# Mutational analysis of an antibody Fv against a CheY-like receiver domain

The target was a CheY chemotaxis protein or CheY-like receiver (REC) domain from Sphingobacteriaceae.

Target sequence: MNSYRYKNVLLIDDNHIDNLINRKILDNAHYAETITVIDSPEEAFEFVRNSLVTGNDVPEVIFLDLRMPIMNGFEFLRSLIELPNLKPDLIKIFVLSSSLDPKDIKRINENHLVSRFIGKPLTNQILEEI

Starting Fv, numbered sequentially along each chain: VH: EVQLVESGGGLVQPGGSLRLSCAASGFPPGTVIYHWVRQAPGKGLEWVASIAVINGATYYADSVKGRFTISADTSKNTAYLQMNSLRAEDTAVYYCARMSSSSPREYWGQGTLVTVSS VL: DIQMTQSPSSLSASVGDRVTITCRASQSVNKYLAWYQQKPGKAPKLLIYSATTLKSGVPSRFSGSRSGTDFTLTISSLQPEDFATYYCQQYDDFELTFGQGTKVEIK

Predicted complex (target, then binder):
């Protein structure tokens, strides 16, 4: 009997195809009991903020795409820092990217909220490590 | 001009095999999913199989699982459907559909007819 | 699997009428629902994707709406060229599922 590694996981990516692929990989790995997919960083921020206020459905892990139109992933991370209920290490944040842009890698290495930079798509090997 | 062209349909006896091709041209680059969807005469649309090209993951309808194999050749911009152990109920027009990174189901071919009859 | 229940199965209407076709998903499909038009002997043509977004080149008389798992295609003023069968289709999973279709007949 497989048990789930996490209760709540949040995918933030505006690309539906990437979300389909990653959600299926997470499902097959029994990574989370609940996988929430949000394709808008603004909506995702409100989801996290509300979950922290109510204590319901708080994501244990966030997979965040950096390059989204309108509000990119760096802006999402900046907004999270301002949340009063976000305690250190409460949420593991992994950044997903389809490319290894050195500028993005440098900015991520400087961000204390981010646990790790991961290439898309997710793989079973990576999920075993995180 | 973007195009999806299916080929390989025809008349085949029950138990036979057939390979369909879906040649894509004129599309911008991006992450791709191919679908095969079929429509039996006078009936609705039925999903058959999908492939996510980036990681090779494949998915099949229960009605074709074990008999059909979807594949893709990125160098030829072509998806395939290998159909084995064909049955009369597999008779349909087979459409190829292609989705790209930021699009819903955008493009369909014109279809290729497969007739399974003794 | 995700079942799509489409209604009505057919309807007859006059040119200029407002036509409404509904589709209910058996579980959440988020916004990932498309509407297709199919004429006899032709491949399906995409009209609306993401539940409400009109595909470029599709006439503005077509619109889509969503309330939870209930989806609606509306033709505000039916034209002679709108004689066709319409399908809803969810794409929130690799296993695509389609509504049974609605045949629209012009009086």
């Amino acid at each position: 009997m497989n048990s789930y590694r996490y209760k709540n996981v949040l995918l933030i990516d505006d690309n539906h195809i990437d979300n389909l692929i990653n959600r299926k990989i997470l499902d097959n790995a029994h990574y989370a009991e609940t996988i929430t997919v949000i394709d808008s960083p603004e909506e995702a921020f409100e989801f996290v903020r509300n979950s922290l206020v109510t204590g319901n459905d708080v994501p244990e892990v966030i997979f965040l795409d950096l390059r989204m139109p309108i509000m990119n992933g760096f802006e999402f991370l900046r907004s999270l820092i301002e949340l009063p209920n976000l305690k250190p290490d409460l949420i593991k944040i992994f950044v997903l990217s389809s490319s290894l842009d050195p500028k993005d890698i440098k900015r991520i290495n400087e961000n204390h909220l981010v646990s790790r930079f991961i290439g898309k798509p997710l793989t079973n090997q990576i999920l075993e490590e995180i | 001009e973007v195009q999806l062209v299916e080929s390989g349909g025809g008349l085949v006896q029950p138990g036979g095999s057939l390979r369909l091709s879906c040649a894509a041209s004129g599309f911008p680059p991006g992450t791709v999913i191919y679908h095969w969807v079929r429509q039996a005469p006078g009936k609705g649309l039925e999903w058959v199989a999908s492939i996510a090209v980036i990681n090779g993951a494949t998915y099949y309808a229960d009605s074709v699982k074990g008999r059909f194999t979807i594949s893709a050749d990125t160098s030829k911009n072509t998806a395939y459907l290998q159909m084995n152990s064909l049955r009369a109920e597999d008779t349909a027009v087979y459409y190829c559909a292609r989705m790209s990174s930021s699009s819903p189901r955008e493009y369909w071919g014109q279809g290729t007819l497969v007739t399974v009859s003794s | 699997d995700i079942q799509m229940t489409q209604s009505p199965s057919s309807l007859s209407a006059s040119v200029g009428d407002r036509v409404t076709i509904t589709c209910r998903a058996s579980q959440s499909v988020n916004k990932y629902l498309a509407w297709y038009q199919q004429k006899p002997g032709k491949a399906p043509k995409l009209l609306i994707y993401s539940a409400t977004t009109l595909k470029s080149g599709v006439p503005s008389r077509f619109s889509g709406s969503r309330s939870g798992t209930d989806f609606t295609l509306t033709i505000s003023s039916l034209q002679p060229e709108d004689f066709a069968t319409y399908y809803c289709q969810q794409y929130d999973d690799f296993e695509l599922t389609f509504g049974q279709g609605t045949k629209v007949e012009i009086k």

All structures and changes in binding were computed rather than measured.

Mutant 1. VH E106F + VL T52S shifted predicted binding favorably relative to the starting design. Neither position, in CDR-H3 and CDR-L2 respectively, touched the target consistently before or after, so contacts did not explain the gain. Both mutations were carried forward.

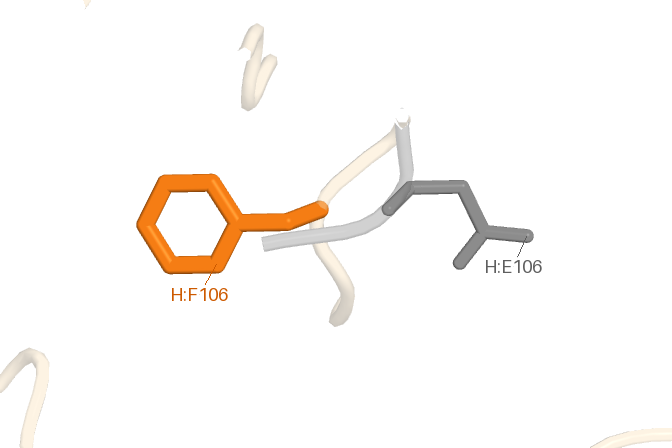
VH E106F, with no target residue near enough to draw; close-ups show old side chains in gray, new ones in orange and target residues in blue. Only one of the repeated predictions is pictured each time, with dashes for its possible hydrogen bonds; the text counts only contacts that most of the models share.

Mutant 2. Predicted binding after VH I54V + N55V + R105E + VL L33V was stronger. In CDR-H2, VH N55 had only grazed target I21 and I25, whereas valine packed against both and against target K24, plausibly suiting this largely nonpolar helix surface. VH V54 loosened contact with target P121, and the other two sites made no steady contact. VH Y59 gained a hydrogen bond to target K24, while VL D92 lost a backbone bond to target R23. Their contributions were not separated, and all four mutations were kept.

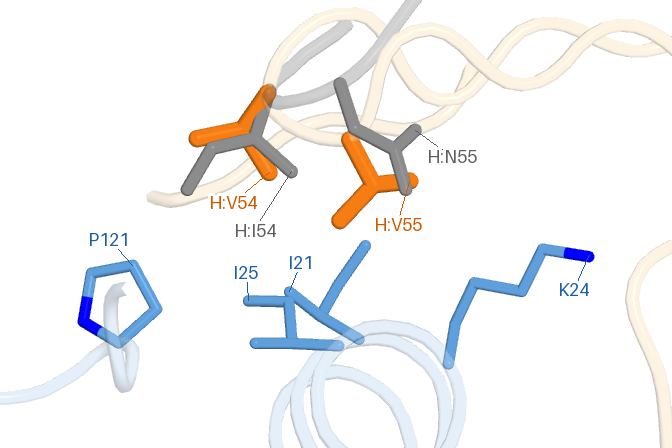
VH N55V and I54V with target I21, K24, I25 and P121, the old binder overlaid on the new pose.

Mutant 3. VH Y59R + S101Y was predicted to be highly unfavorable. VH R59 replaced the hydrogen bond to target K24 with a nearby like charge, a probable source of repulsion. In CDR-H3, VH Y101 kept the serine's backbone bond to target N15 and contact with I17, and added a hydrogen bond to target D18. Neither mutation was retained.

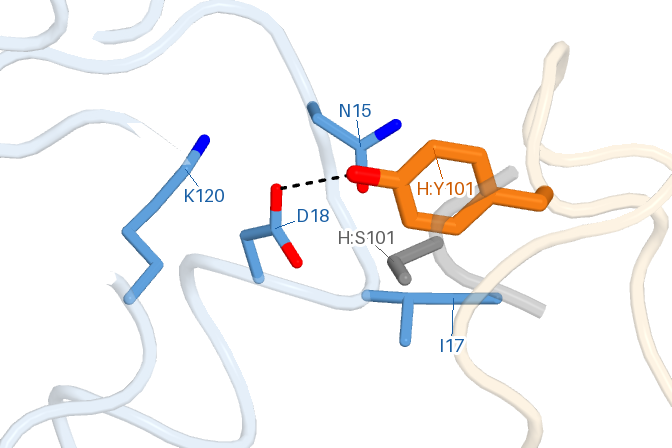
VH S101Y with target N15, I17, D18 and K120.

Mutant 4. When VH V55I + VL Y32V was introduced into the best design so far, predicted binding weakened. VH I55 touched the same target residues as valine. In CDR-L1, VL V32 still met target H16 but lacked the hydroxyl that had bonded to target D39, and the bond from VH Y59 to target K24 also disappeared. These polar losses may have accounted for the decline, and the pair was dropped.

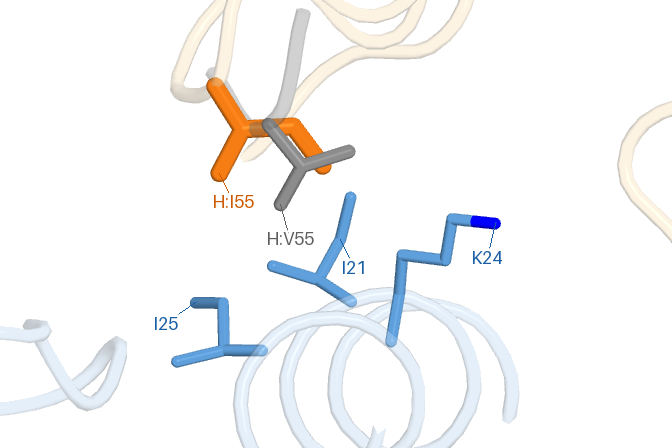
VH V55I with target I21, K24 and I25.

Mutant 5. VH P28T was classed as roughly neutral for predicted affinity. Neither proline nor threonine at this CDR-H1 position made steady contact with the target, and proline was kept.

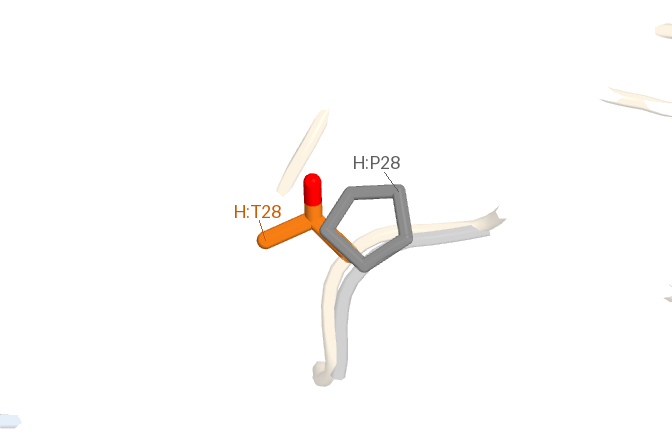
VH P28T, with no target residue near enough to draw.

Mutant 6. VH I33L + S100E + VL Y91I + F94M shifted predicted binding sharply for the worse. Each site kept its target partners: I17 for VH 33 and, marginally, VH 100; H16 for VL 91; and L20, I21 and K24 for VL 94. Elsewhere, VH V55 left target I25 and VH Y59 lost its bond to target K24. Replacing two CDR-L3 aromatic rings may have impaired the fit, but no single cause was isolated. The mutant was discarded.

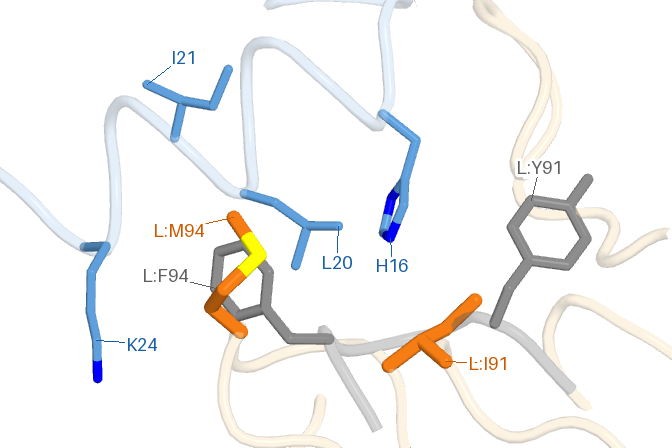
VL F94M and Y91I with target H16, L20, I21 and K24.

Mutant 7. Computed binding after VH V55F + Y59Q + S101K + VL N30D was much weaker. VH F55 left target I21, K24 and I25 for P121, and VL F94 lost target L20 and I21. VH Q59 preserved the bond to target K24. VH K101 formed a salt bridge with target D18 but approached target K120, while VL D30 lay near target D39. Lost hydrophobic packing and these like-charge pairs probably outweighed the bridge. None of the mutations was kept.

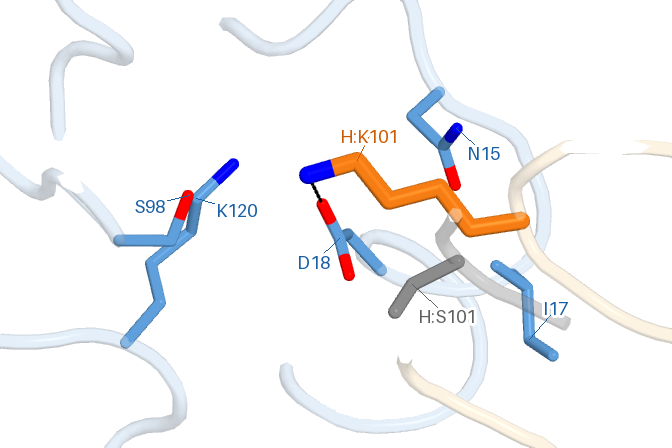
VH S101K with target N15, I17, D18, S98 and K120.

Mutant 8. VL N30Y was evaluated next, and the prediction was unfavorable. Asparagine had only brushed target D39, whereas tyrosine lay against target I38, D39 and E43 and hydrogen-bonded to the last two. However, VH V55 lost target I25 and VH Y59 lost its bond to target K24. This suggested that engaging the acidic patch came at the expense of the CDR-H2 contacts. Asparagine was retained.

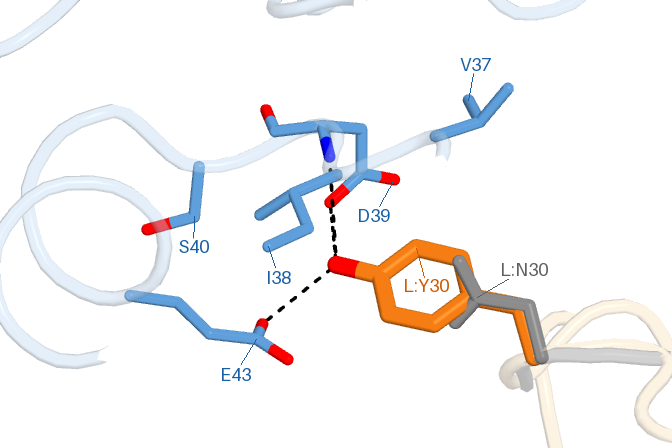
VL N30Y with target V37, I38, D39, S40 and E43, the old binder overlaid on the new pose.

Mutant 9. Introducing VH A52L + S100N greatly weakened modelled binding. In CDR-H2, leucine turned the alanine's marginal contact with target I21 into packing against target I21 and K24. VH N100, like serine, only skimmed target I17. The contacts did not explain the loss, although larger side chains may have fitted poorly. Both mutations were rejected.

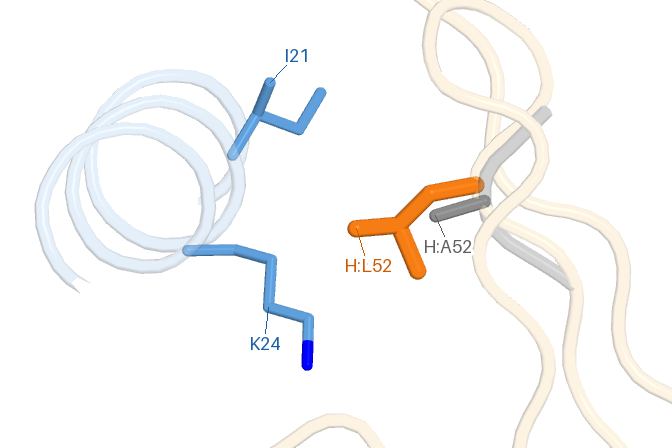
VH A52L with target I21 and K24.

Mutant 10. VH S101K + VL K31S was classed as strongly reducing predicted affinity. VH K101 again formed a salt bridge with target D18, but the backbone bond to target N15 was lost, as was the contact of VH V55 with target I25. VL 31 remained marginal to target D39, although it gave up a complementary charge. The bridge apparently did not compensate, and the pair was dropped.

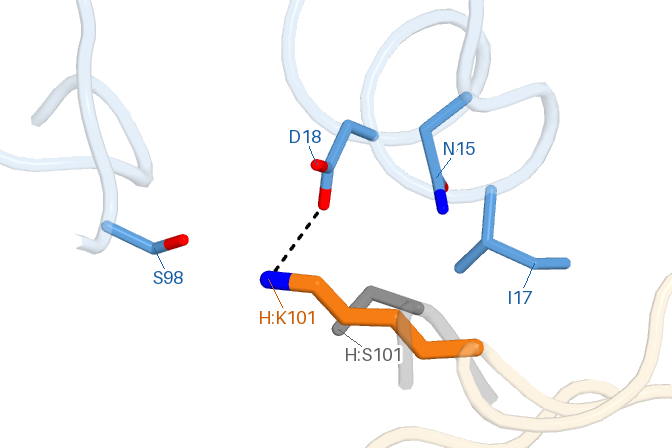
VH S101K with target N15, I17, D18 and S98.

Mutant 11. VH M99I, placed in the best design so far, shifted predicted binding favorably. Both side chains at this CDR-H3 position rested against target I17, while VH T31 moved from target I21 to P121. The branched, less flexible isoleucine may have fitted I17 more snugly than methionine. The mutation was carried forward.

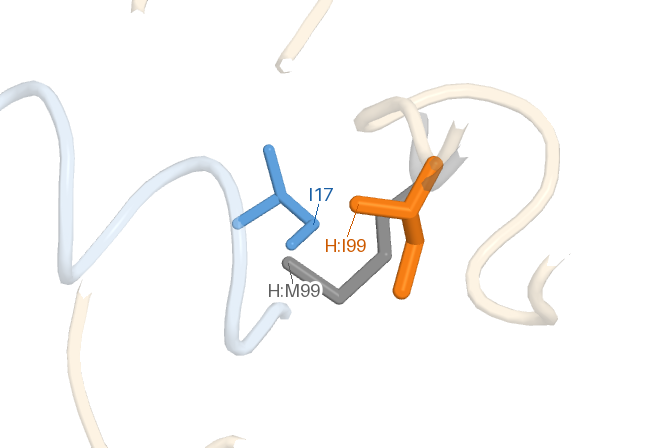
VH M99I with target I17.

Mutant 12. Predicted binding after VH I33Y was far weaker. In CDR-H1, isoleucine had contacted target I17; tyrosine also reached target L20 and I21 and hydrogen-bonded to the I21 backbone. Meanwhile, VL F94 lost target I21 and VH T31 lost target P121. The larger ring probably displaced useful packing, and isoleucine was kept.

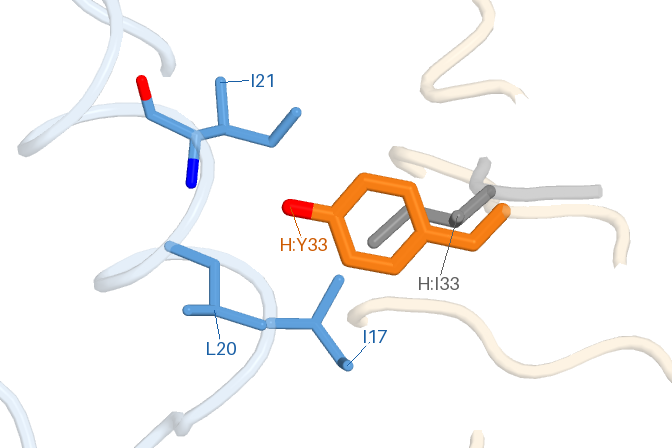
VH I33Y with target I17, L20 and I21.

Mutant 13. For VH V55A, the computed effect on binding was strongly unfavorable. Alanine still touched target I25, by then the valine's only steady partner, but offered less nonpolar surface. VH T31, I33 and A52 gained contact with target I21, while VH Y59 lost its bond to target K24, suggesting that valine had helped position CDR-H2. Valine was retained.

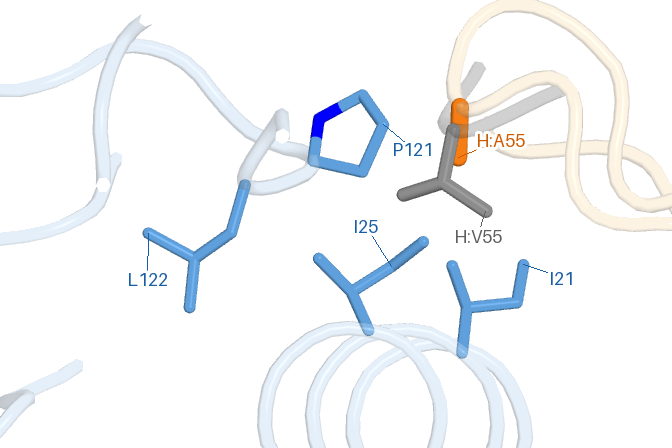
VH V55A with target I21, I25, P121 and L122, the old binder overlaid on the new pose.

Mutant 14. When VL Y32K + F94L was introduced, predicted binding fell substantially. VL K32 stayed against target H16 but did not replace the tyrosine's hydrogen bond to target D39, despite its positive charge. VL L94 kept target L20 and K24 but lost I21, and the bond from VH Y59 to target K24 was absent. Either aromatic ring may have mattered, and both were kept.

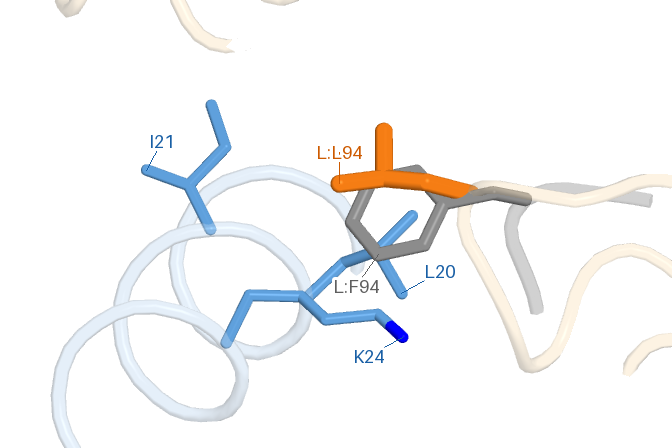
VL F94L with target L20, I21 and K24.

Mutant 15. VH I33V + VL F94M was classed as greatly reducing predicted affinity. The shorter VH V33 only grazed target I17 and I21, while VL M94 kept the phenylalanine's partners. VH S101 also lost target I17, and VH Y59 lost its bond to target K24. Poorer coverage of I17 was a plausible cause, though the mutations were not separated. Neither was adopted.

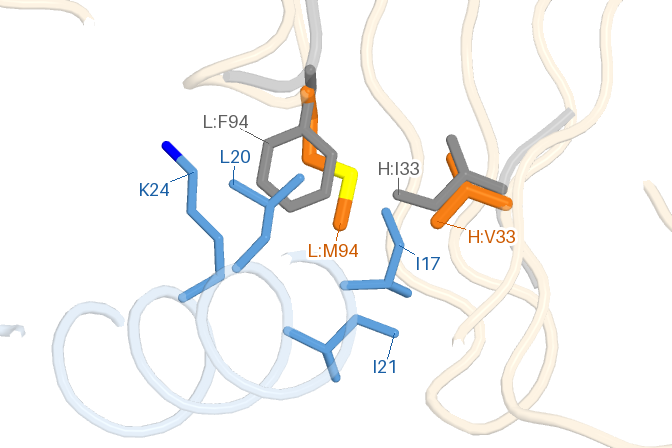
VL F94M and VH I33V with target I17, L20, I21 and K24.

The best design overall was mutant 11, carrying VH I54V + N55V + M99I + R105E + E106F and VL L33V + T52S. Its interface was modelled with confidence, and its predicted binding was far stronger than that of the starting design.

Final Fv: VH: EVQLVESGGGLVQPGGSLRLSCAASGFPPGTVIYHWVRQAPGKGLEWVASIAVVVGATYYADSVKGRFTISADTSKNTAYLQMNSLRAEDTAVYYCARISSSSPEFYWGQGTLVTVSS VL: DIQMTQSPSSLSASVGDRVTITCRASQSVNKYVAWYQQKPGKAPKLLIYSASTLKSGVPSRFSGSRSGTDFTLTISSLQPEDFATYYCQQYDDFELTFGQGTKVEIK

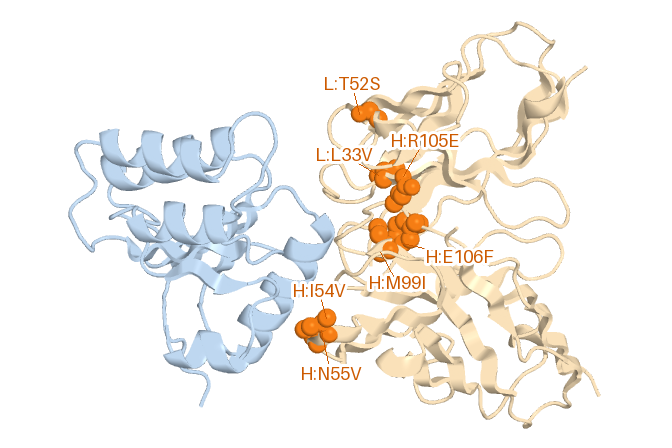
The final complex, with the target in pale blue, the binder in pale orange and side chains that differ from the start as orange spheres.

The predictions favored closely fitting nonpolar side chains along the target helix from H16 to I25. These were isoleucines at VH 33 and 99 against target I17, valine at VH 55 against target I25, and phenylalanine at VL 94 across target L20, I21 and K24. VH T31 and A57 added contacts with target P121 and K24, respectively. The preferred polar contacts came from uncharged residues: VH Y59 to target K24, VL Y32 to target D39, and backbone bonds from VH S101 to target N15 and VL Y91 to target H16. Both VL tyrosines also lay against target H16.

The predictions disfavored tyrosine at VH 33 or VL 30 and alanine at VH 55, each tested alone. Evidence from combined mutations also argued against enlarging VH 52, 100 or 101, replacing the interface aromatics, and placing like charges near target K24, D39 or K120. Extra contacts alone did not improve predicted binding, and every mutant that lost the hydrogen bond from VH Y59 to target K24 fared worse.